Mutating an antibody Fv against a phage protein

The target was an RNA polymerase alpha subunit C-terminal domain-containing protein from an uncultured Caudovirales phage, or possibly one domain of it. Its site spanned helices and loops, mixing acidic and hydrophobic side chains.

Target sequence: MKKITEKEYQNALSICLAYQVQIENEISSINKSSNQILLIDLLGNGEFSPRFFNSLCQKLDLVTLFDLFQLNRKQILGIRGCGKYTLYEFDKLKEKYK

Starting design: VH: DVQLQESGPSLVKPSQTLSLTCSVTGDTSKVKSASWIRKFPGNRLEYMGYVFYFAPGVYNPSLKSRISITRDTSKNQYYLDLNSVTTEDTATYYCANRRLEYWGQGTLVTVSA VL: DIVLTQSPATLSVTPGNSVSLSCRASQSVSSGLHWYQQKSHESPRLLIKYATTLQSGIPSRFRGRGRGTRFRLSINSVETEDFGMYFCQQLYSFPDTFGGGTKLEIK

Here is the predicted structure of the unmutated complex.
């Protein structure tokens, strides 16, 4: 199996981040960016359950949707109290606020 | 009951790297992140950046590429490196969690020839 | 960067009286505004989180209100331990920014 170097990883990450900026620019006239969306506001609007907020967002000291989106699914499953229902709510947010 | 404490040099010469450590003790489960904030003479506060244990640091653009915030989760420690310091970097440096609910005591760093 | 403007810069008050401190944001920060107290030679102490929520352990004489661009911190019946600096902080849009502070001092 071919081993991926750190340089290859960082280059791929750079490309992914550049694409994210492109998409954010295209959406900015319609939607707020994830770093301007407070998780406390999403909780208040019913976008996710209080359980999701308490067991993931508060436990990890997250403030914005951008902070939340730095997590991957594997990392979420490694957190006590976070399982497939947490992933379901996370996936819904990812789809809605890409 | 969690405590944060900054440690590092109190005097740094211009052009050197300022290196500080934030140690988290007590109920370490309450702190999964670190922020670095500095207070200049004259009471102006600047948010320097933050890091979660699970992600790279996020930095204030005003510090450009001079700043690095890292962690060692096995030691419950977070680190600040600020490169190429000048006298304008003289400030009291605080560590805190991302929401700034828990603060260290602060450490004064003077940059002087 | 979002600029936070605090007023007044200094507020002189006799203990027992009530005061209100203002923080105005250059653009909406929704509810993403915290209030801090900092006494001489101490680290900041979180008073109010997300504009209105009293932090655990903070006396109920402290009250936050506001949303969007205009926020106020009220202290009912100021006590002698309340004198010091008060800062607002927005955590809505990175980089987080702080207000210039209001000094609450004895009249």
């Amino acid at each position: 199996m071919k081993k991926i170097t750190e340089k290859e990883y960082q280059n791929a990450l750079s490309i992914c981040l550049a694409y994210q900026v492109q998409i954010e620019n295209e959406i900015s006239s319609i939607n707020k960016s994830s770093n301007q969306i407070l998780l406390i506001d999403l909780l208040g609007n019913g976008e996710f359950s209080p359980r999701f907020f308490n067991s993931l967002c508060q436990k990890l000291d997250l403030v914005t949707l951008f902070d939340l989106f730095q997590l991957n699914r594997k990392q979420i499953l490694g957190i006590r109290g976070c399982g497939k229902y947490t992933l379901y709510e996370f996936d819904k947010l990812k789809e809605k606020y890409k | 009951d969690v405590q944060l404490q900054e440690s590092g040099p109190s005097l740094v010469k211009p052009s050197q790297t300022l290196s500080l450590t934030c140690s988290v003790t007590g109920d370490t489960s309450k702190v999964k992140s670190a922020s670095w904030i500095r207070k200049f003479p004259g009471n102006r506060l600047e948010y320097m950046g933050y890091v979660f244990y699970f992600a790279p640091g996020v930095y204030n653009p005003s510090l450009k590429s001079r700043i690095s915030i890292t962690r060692d989760t096995s030691k419950n420690q977070y680190y600040l490196d600020l490169n190429s310091v000048t006298t304008e970097d003289t400030a009291t440096y605080y560590c805190a969690n991302r929401r700034l609910e828990y603060w260290g005591q602060g450490t004064l760093v003077t940059v002087s020839a | 960067d979002i600029v936070l403007t605090q007023s007044p810069a200094t507020l002189s008050v006799t203990p027992g009286n009530s005061v209100s401190l203002s923080c105005r944001a250059s653009q909406s920060v929704s509810s993403g505004l915290h209030w801090y107290q900092q006494k001489s030679h101490e680290s900041p102490r979180l008073l109010i989180k997300y504009a209105t929520t009293l932090q655990s352990g903070i006396p109920s004489r402290f009250r936050g209100r506001g949303r969007g661009t205009r926020f106020r911190l009220s202290i009912n019946s100021v006590e002698t331990e309340d004198f010091g600096m008060y800062f607002c902080q927005q955590l809505y849009s990175f980089p987080d920014t702080f207000g210039g502070g209001t000094k609450l001092e004895i009249k």

All structures and binding outcomes here were predicted by computation, and none came from an assay. Numbering runs sequentially along each chain, without an antibody scheme. Binder residues are marked VH or VL, and unmarked residues belong to the target.

The first candidate combined VH F52L, VH R99K and VL Y92F. In CDR-H2, the phenylalanine had touched D61, L62 and D67. The CDR-H3 arginine had formed a salt bridge with D61 and hydrogen bonds to Q58 and the L62 backbone, while the CDR-L3 tyrosine had met Q36 and L38. Predicted binding versus the start was equivalent, so the start was kept. Lysine preserved the salt bridge and the other replacements retained some packing, suggesting that the lost hydrogen bonds were dispensable.

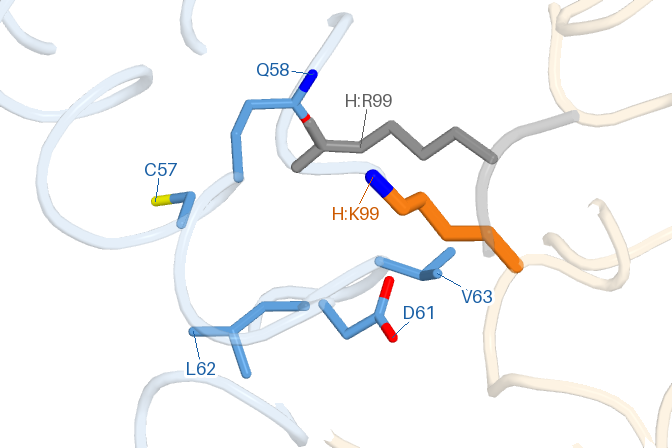
VH R99K is shown near Q58, D61 and L62, with the old side chain gray, the new one orange and target residues blue. Only one of the repeated predictions is pictured each time, with dashes for its possible hydrogen bonds; some don't hold up in repeat predictions, and the text doesn't count them.

Next came VH Y53D, VL Y50N and VL Y92E, replacing tyrosines that lay against L60, I40 and the Q36/L38 loop, respectively. This variant's predicted affinity decreased sharply. The pose shifted, those contacts largely vanished, and the glutamate sat near D41, which lost its salt bridge to VL R67. Lost packing and charge repulsion probably both contributed.

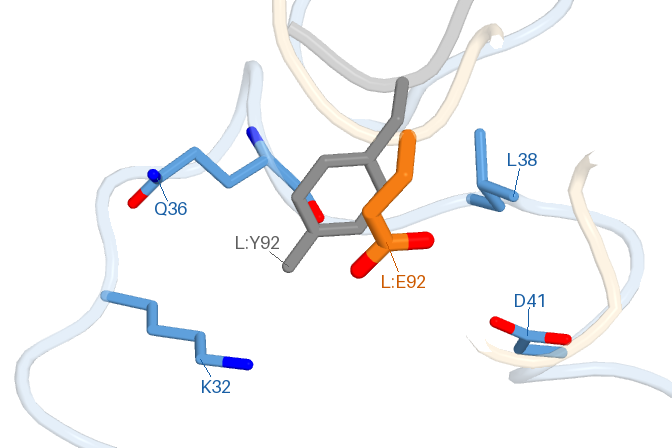
VL Y92E is shown near Q36, L38 and D41.

The third candidate joined VH F52L with VH F54Y and VL S30G. VH F54 had rested among L60, L62, Q70 and L71, and the CDR-L1 serine had hydrogen-bonded to D41. In the model, the binder held on about as tightly as the start, which stayed in place. The tyrosine gained a hydrogen bond to the D67 backbone while glycine gave up the one to D41, so gains and losses may have cancelled.

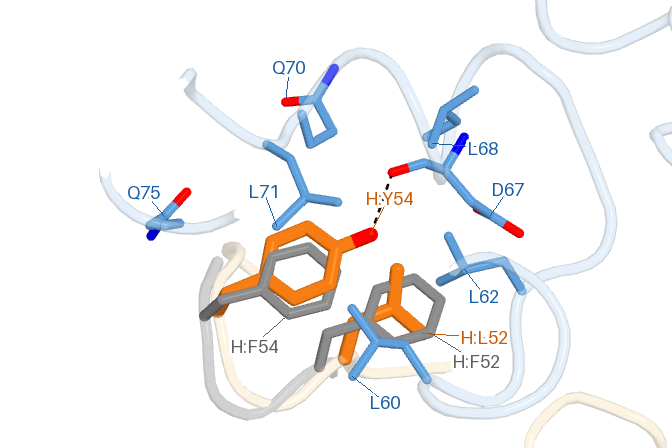
VH F54Y and VH F52L are shown near L62, D67, Q70 and L71.

VL L91E alone replaced a CDR-L3 leucine that touched V63. With it, the binder was predicted to grip the target worse. Glutamate still reached V63, but VH R98 lost its backbone hydrogen bond to D61 and VL R67 its salt bridge. A carboxylate probably suited this hydrophobic spot on an acidic surface poorly.

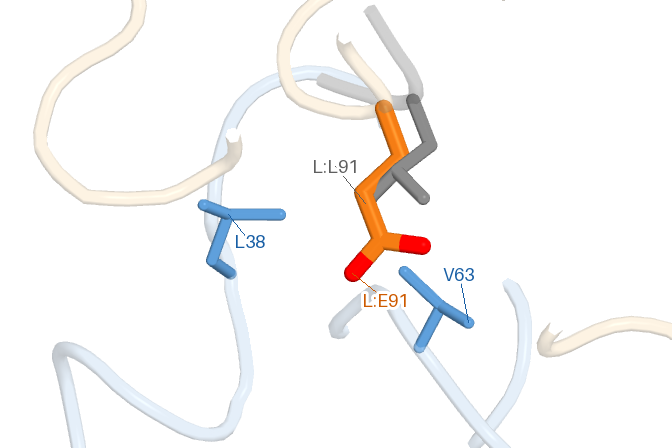
VL L91E is shown near L38 and V63.

VL L91E was then combined with VH Y53G and VH R98G. The tyrosine had contacted L60, and the CDR-H3 arginine had lain along D61 and V63 while pairing with D67. Swapped into the start, these mutations severely impaired computed binding. No reliable pose emerged, so contacts could not explain the result, although removing the arginine's salt bridge was a plausible cost.

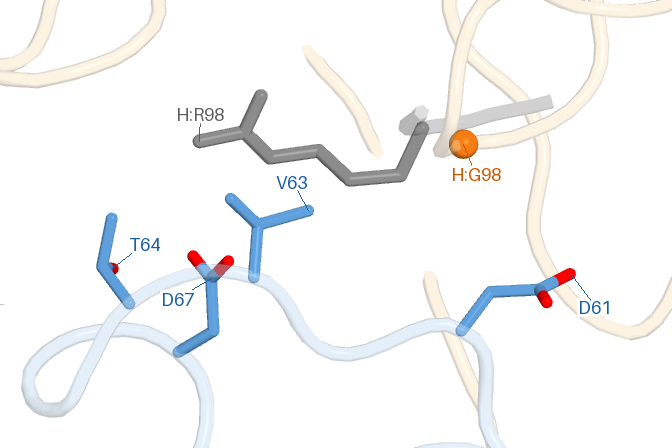
VH R98G is shown near D61, V63 and D67.

VL G32F put a ring on a CDR-L1 glycine that had only grazed L38. The prediction placed it below the start. Phenylalanine pressed against L38 and D41, but D41 lost its hydrogen bonds to VL S30 and VL S31 and its salt bridge to VL R67. The added bulk apparently disturbed the surrounding fit.

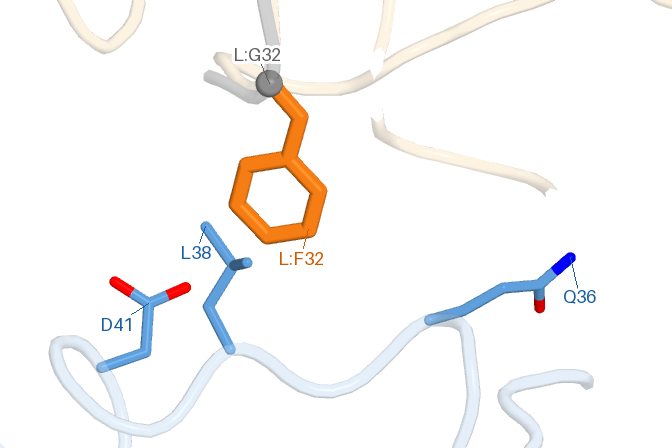
VL G32F is shown near L38 and D41, with the old binder overlaid on the new pose.

The seventh candidate carried VH F52M, VL G32Y and VL L91E, at positions facing D61/L62/D67, L38 and V63, respectively. Modelled binding was weaker than the start's. Methionine no longer reached D67, while tyrosine touched L38 and I40 and hydrogen-bonded to D41. Since VL L91E had been unfavorable alone, the other mutations could not be judged separately.

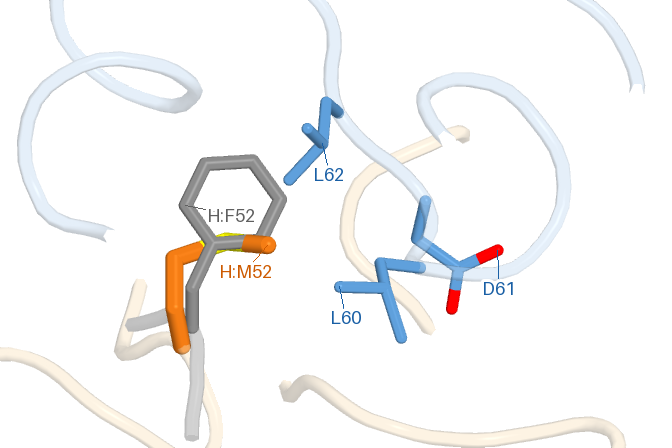
VH F52M is shown near L60, D61 and L62, with the old binder overlaid on the new pose.

VH F52G, VL Y50F and VL L91Y followed, changing the ring beside L62 and D67, the CDR-L2 tyrosine on I40 and the leucine on V63. Predicted affinity decreased greatly. The complex could not be modelled with confidence, leaving the cause unresolved.

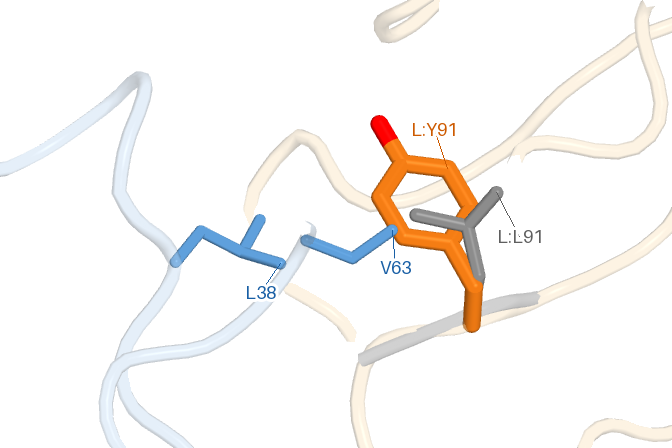
VL L91Y is shown near L38 and V63, with the variant overlaid on the earlier pose.

The ninth candidate combined VH F52L, VH R99G and VL D96L. The phenylalanine and arginine had both contacted the loop around D61, whereas the CDR-L3 aspartate had no stable target contact. The binder was now expected to hold on more tightly than the start, and all three mutations were carried forward. VH L52 touched L62 and D67, VH G99 only brushed V63, and VL L96 stayed out of contact. A backbone hydrogen bond to D61 passed from VH R98 to VH K32. Greater loop freedom or removal of an acid may have helped, but no mutation was isolated.

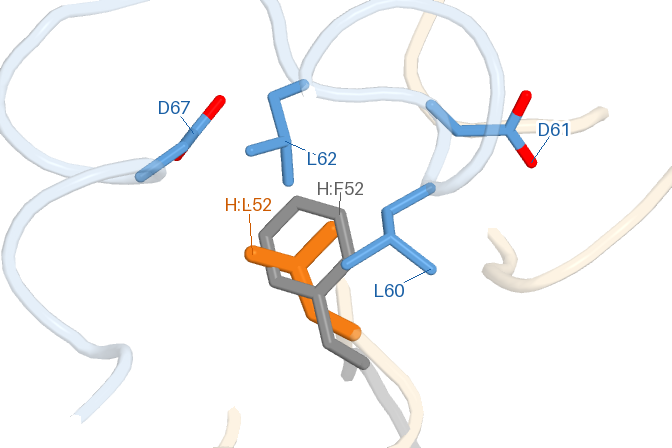
VH F52L is shown near D61, L62 and D67.

On this background, VL G32I replaced the glycine at the edge of L38. The modelled binder gripped the target far worse than the best design so far. Isoleucine contacted L38, but VL S30 and VL S31 lost their bonds to D41, and VH Y53 left L60. Crowding was again the likely reason.

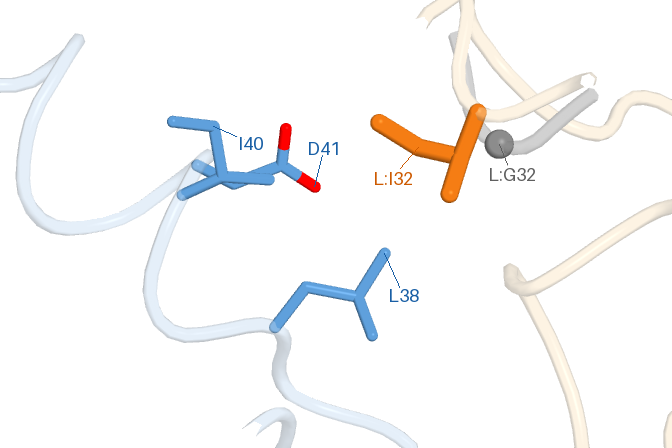
VL G32I is shown near L38, I40 and D41, with the old binder overlaid on the new pose.

The next candidate changed the same glycine through VL G32Q, alongside VH K32G and VH Y53F. Both VH residues had touched L60, and the CDR-H1 lysine had also made a backbone hydrogen bond to D61. Introduced into the best design so far, the set greatly impaired predicted binding. Phenylalanine kept its L60 contact, but the new glycine scarcely reached it. Glutamine bonded to D41 while both neighboring serines let go, possibly a poor exchange.

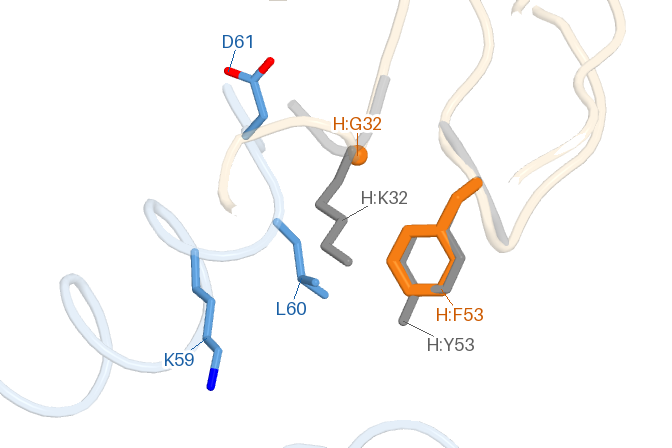
VH K32G and VH Y53F are shown near K59, L60 and D61.

VL Y92L replaced the tyrosine lying against Q36 and L38. The prediction placed it above the best design so far, and it was kept. Leucine settled against I37 and L38. Elsewhere, VH P61 reached I27 and VH S33 gained a backbone hydrogen bond to D61, although VH Y53 left L60. A smaller, aliphatic side chain probably fitted this hydrophobic stretch of loop more snugly.

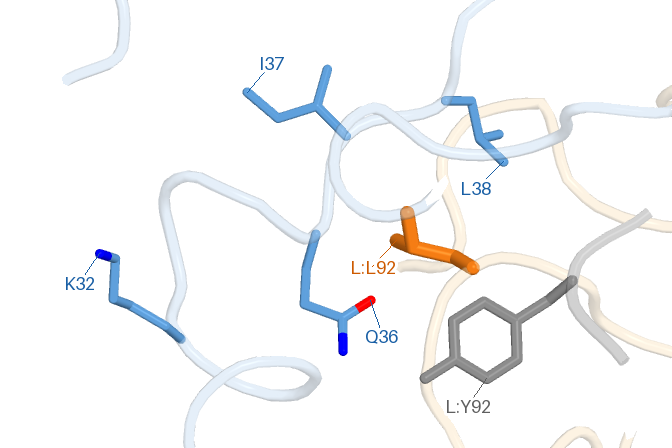
VL Y92L is shown near Q36, I37 and L38.

VH S33A removed the hydroxyl of a CDR-H1 serine that hydrogen-bonded to D61. Computed binding was equivalent to that of the best design so far, and the candidate was set aside. Alanine only skimmed L60 and D61, but VH N97 gained a hydrogen bond to D61, which may have compensated.

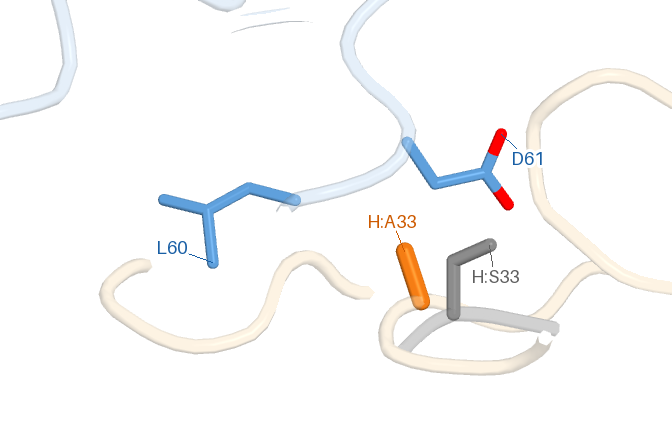
VH S33A is shown near L60 and D61.

VH S33A then appeared with VH A55G and VH L100M. The CDR-H2 alanine had grazed Q70, and the CDR-H3 leucine had made no lasting target contact. Predicted affinity increased, and all three mutations were carried forward. None of the new residues made firm contact, but VH L52 reached Q70, VH F54 reached Q75 and VH Y53 returned to L60, while packing on L62 was lost. Because VH S33A alone had been neutral, the gain probably required at least one of its partners, perhaps to reposition CDR-H2.

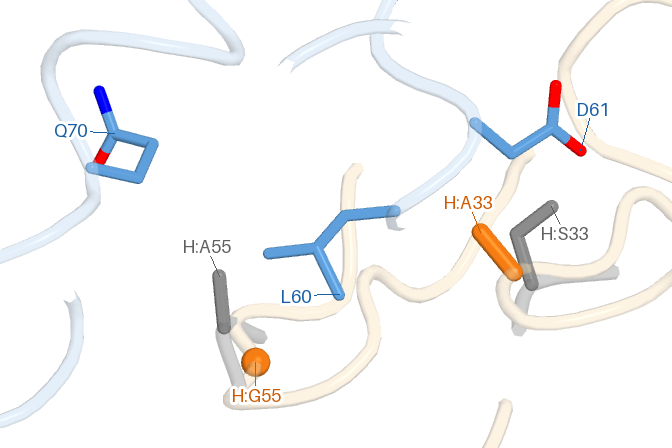
VH S33A and VH A55G are shown near L60, D61 and Q70.

Another candidate combined VH K30R, VH E101V and VL S93Y. The lysine had brushed D61, the glutamate had sat near that same acid, and the CDR-L3 serine had hydrogen-bonded to Q36. The binder was predicted to hold on about as tightly as the best design so far, which was retained. Neither new VH residue kept steady contact, and tyrosine leaned on Q36 without the hydrogen bond. Relief of charge repulsion may have offset that loss.

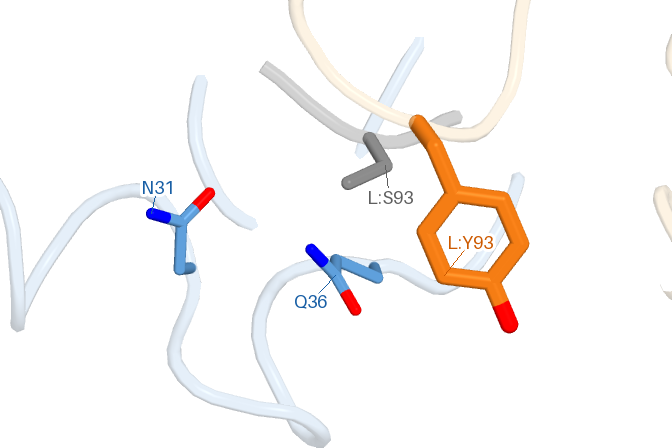
VL S93Y is shown near N31 and Q36.

The best design overall was the fourteenth candidate, with far better predicted binding than the start and a confidently modelled interface. It carried S33A, F52L, A55G, R99G and L100M in VH, and Y92L and D96L in VL.

Final design: VH: DVQLQESGPSLVKPSQTLSLTCSVTGDTSKVKAASWIRKFPGNRLEYMGYVLYFGPGVYNPSLKSRISITRDTSKNQYYLDLNSVTTEDTATYYCANRGMEYWGQGTLVTVSA VL: DIVLTQSPATLSVTPGNSVSLSCRASQSVSSGLHWYQQKSHESPRLLIKYATTLQSGIPSRFRGRGRGTRFRLSINSVETEDFGMYFCQQLLSFPLTFGGGTKLEIK

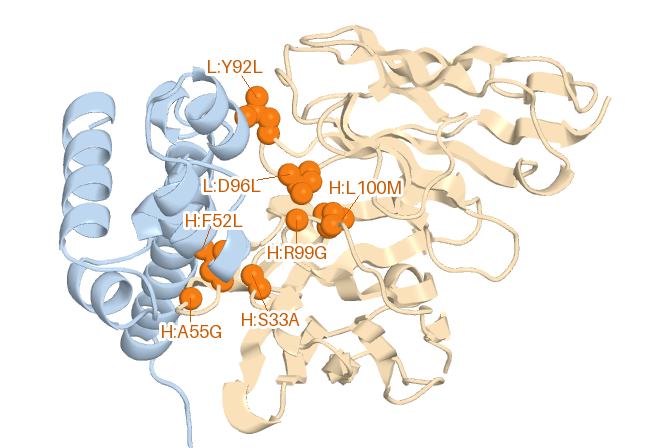
The whole final complex is shown with the target pale blue, the binder pale orange and side chains that differ from the start as orange spheres.

The predictions favored polar partners for the target's acids, with hydrophobic packing around them. D67 paired with positively charged VH R98 and hydrogen-bonded to VH Y50. D61 was held by VH N97 and the CDR-H3 backbone, with no need for arginine at VH 99. D41 took the small hydroxyls of VL S30 and VL S31 and the charge of VL R67. Packing came from leucines at VH 52 and VL 92, and from aromatic rings: VH Y53 on L60, VH F54 on L71, VL Y50 on L38 and I40, and VL F94 on I27 and I30.

The predictions also favored keeping glycine at VL 32 and leucine at VL 91, since every candidate that replaced either fared worse. The clearest things to avoid were bulk at VL 32 and an acid at VL 91. Acids at VH 53 or VL 92 and glycine at VH 52, 53 or 98 also looked unfavorable, though these were seen only in combinations.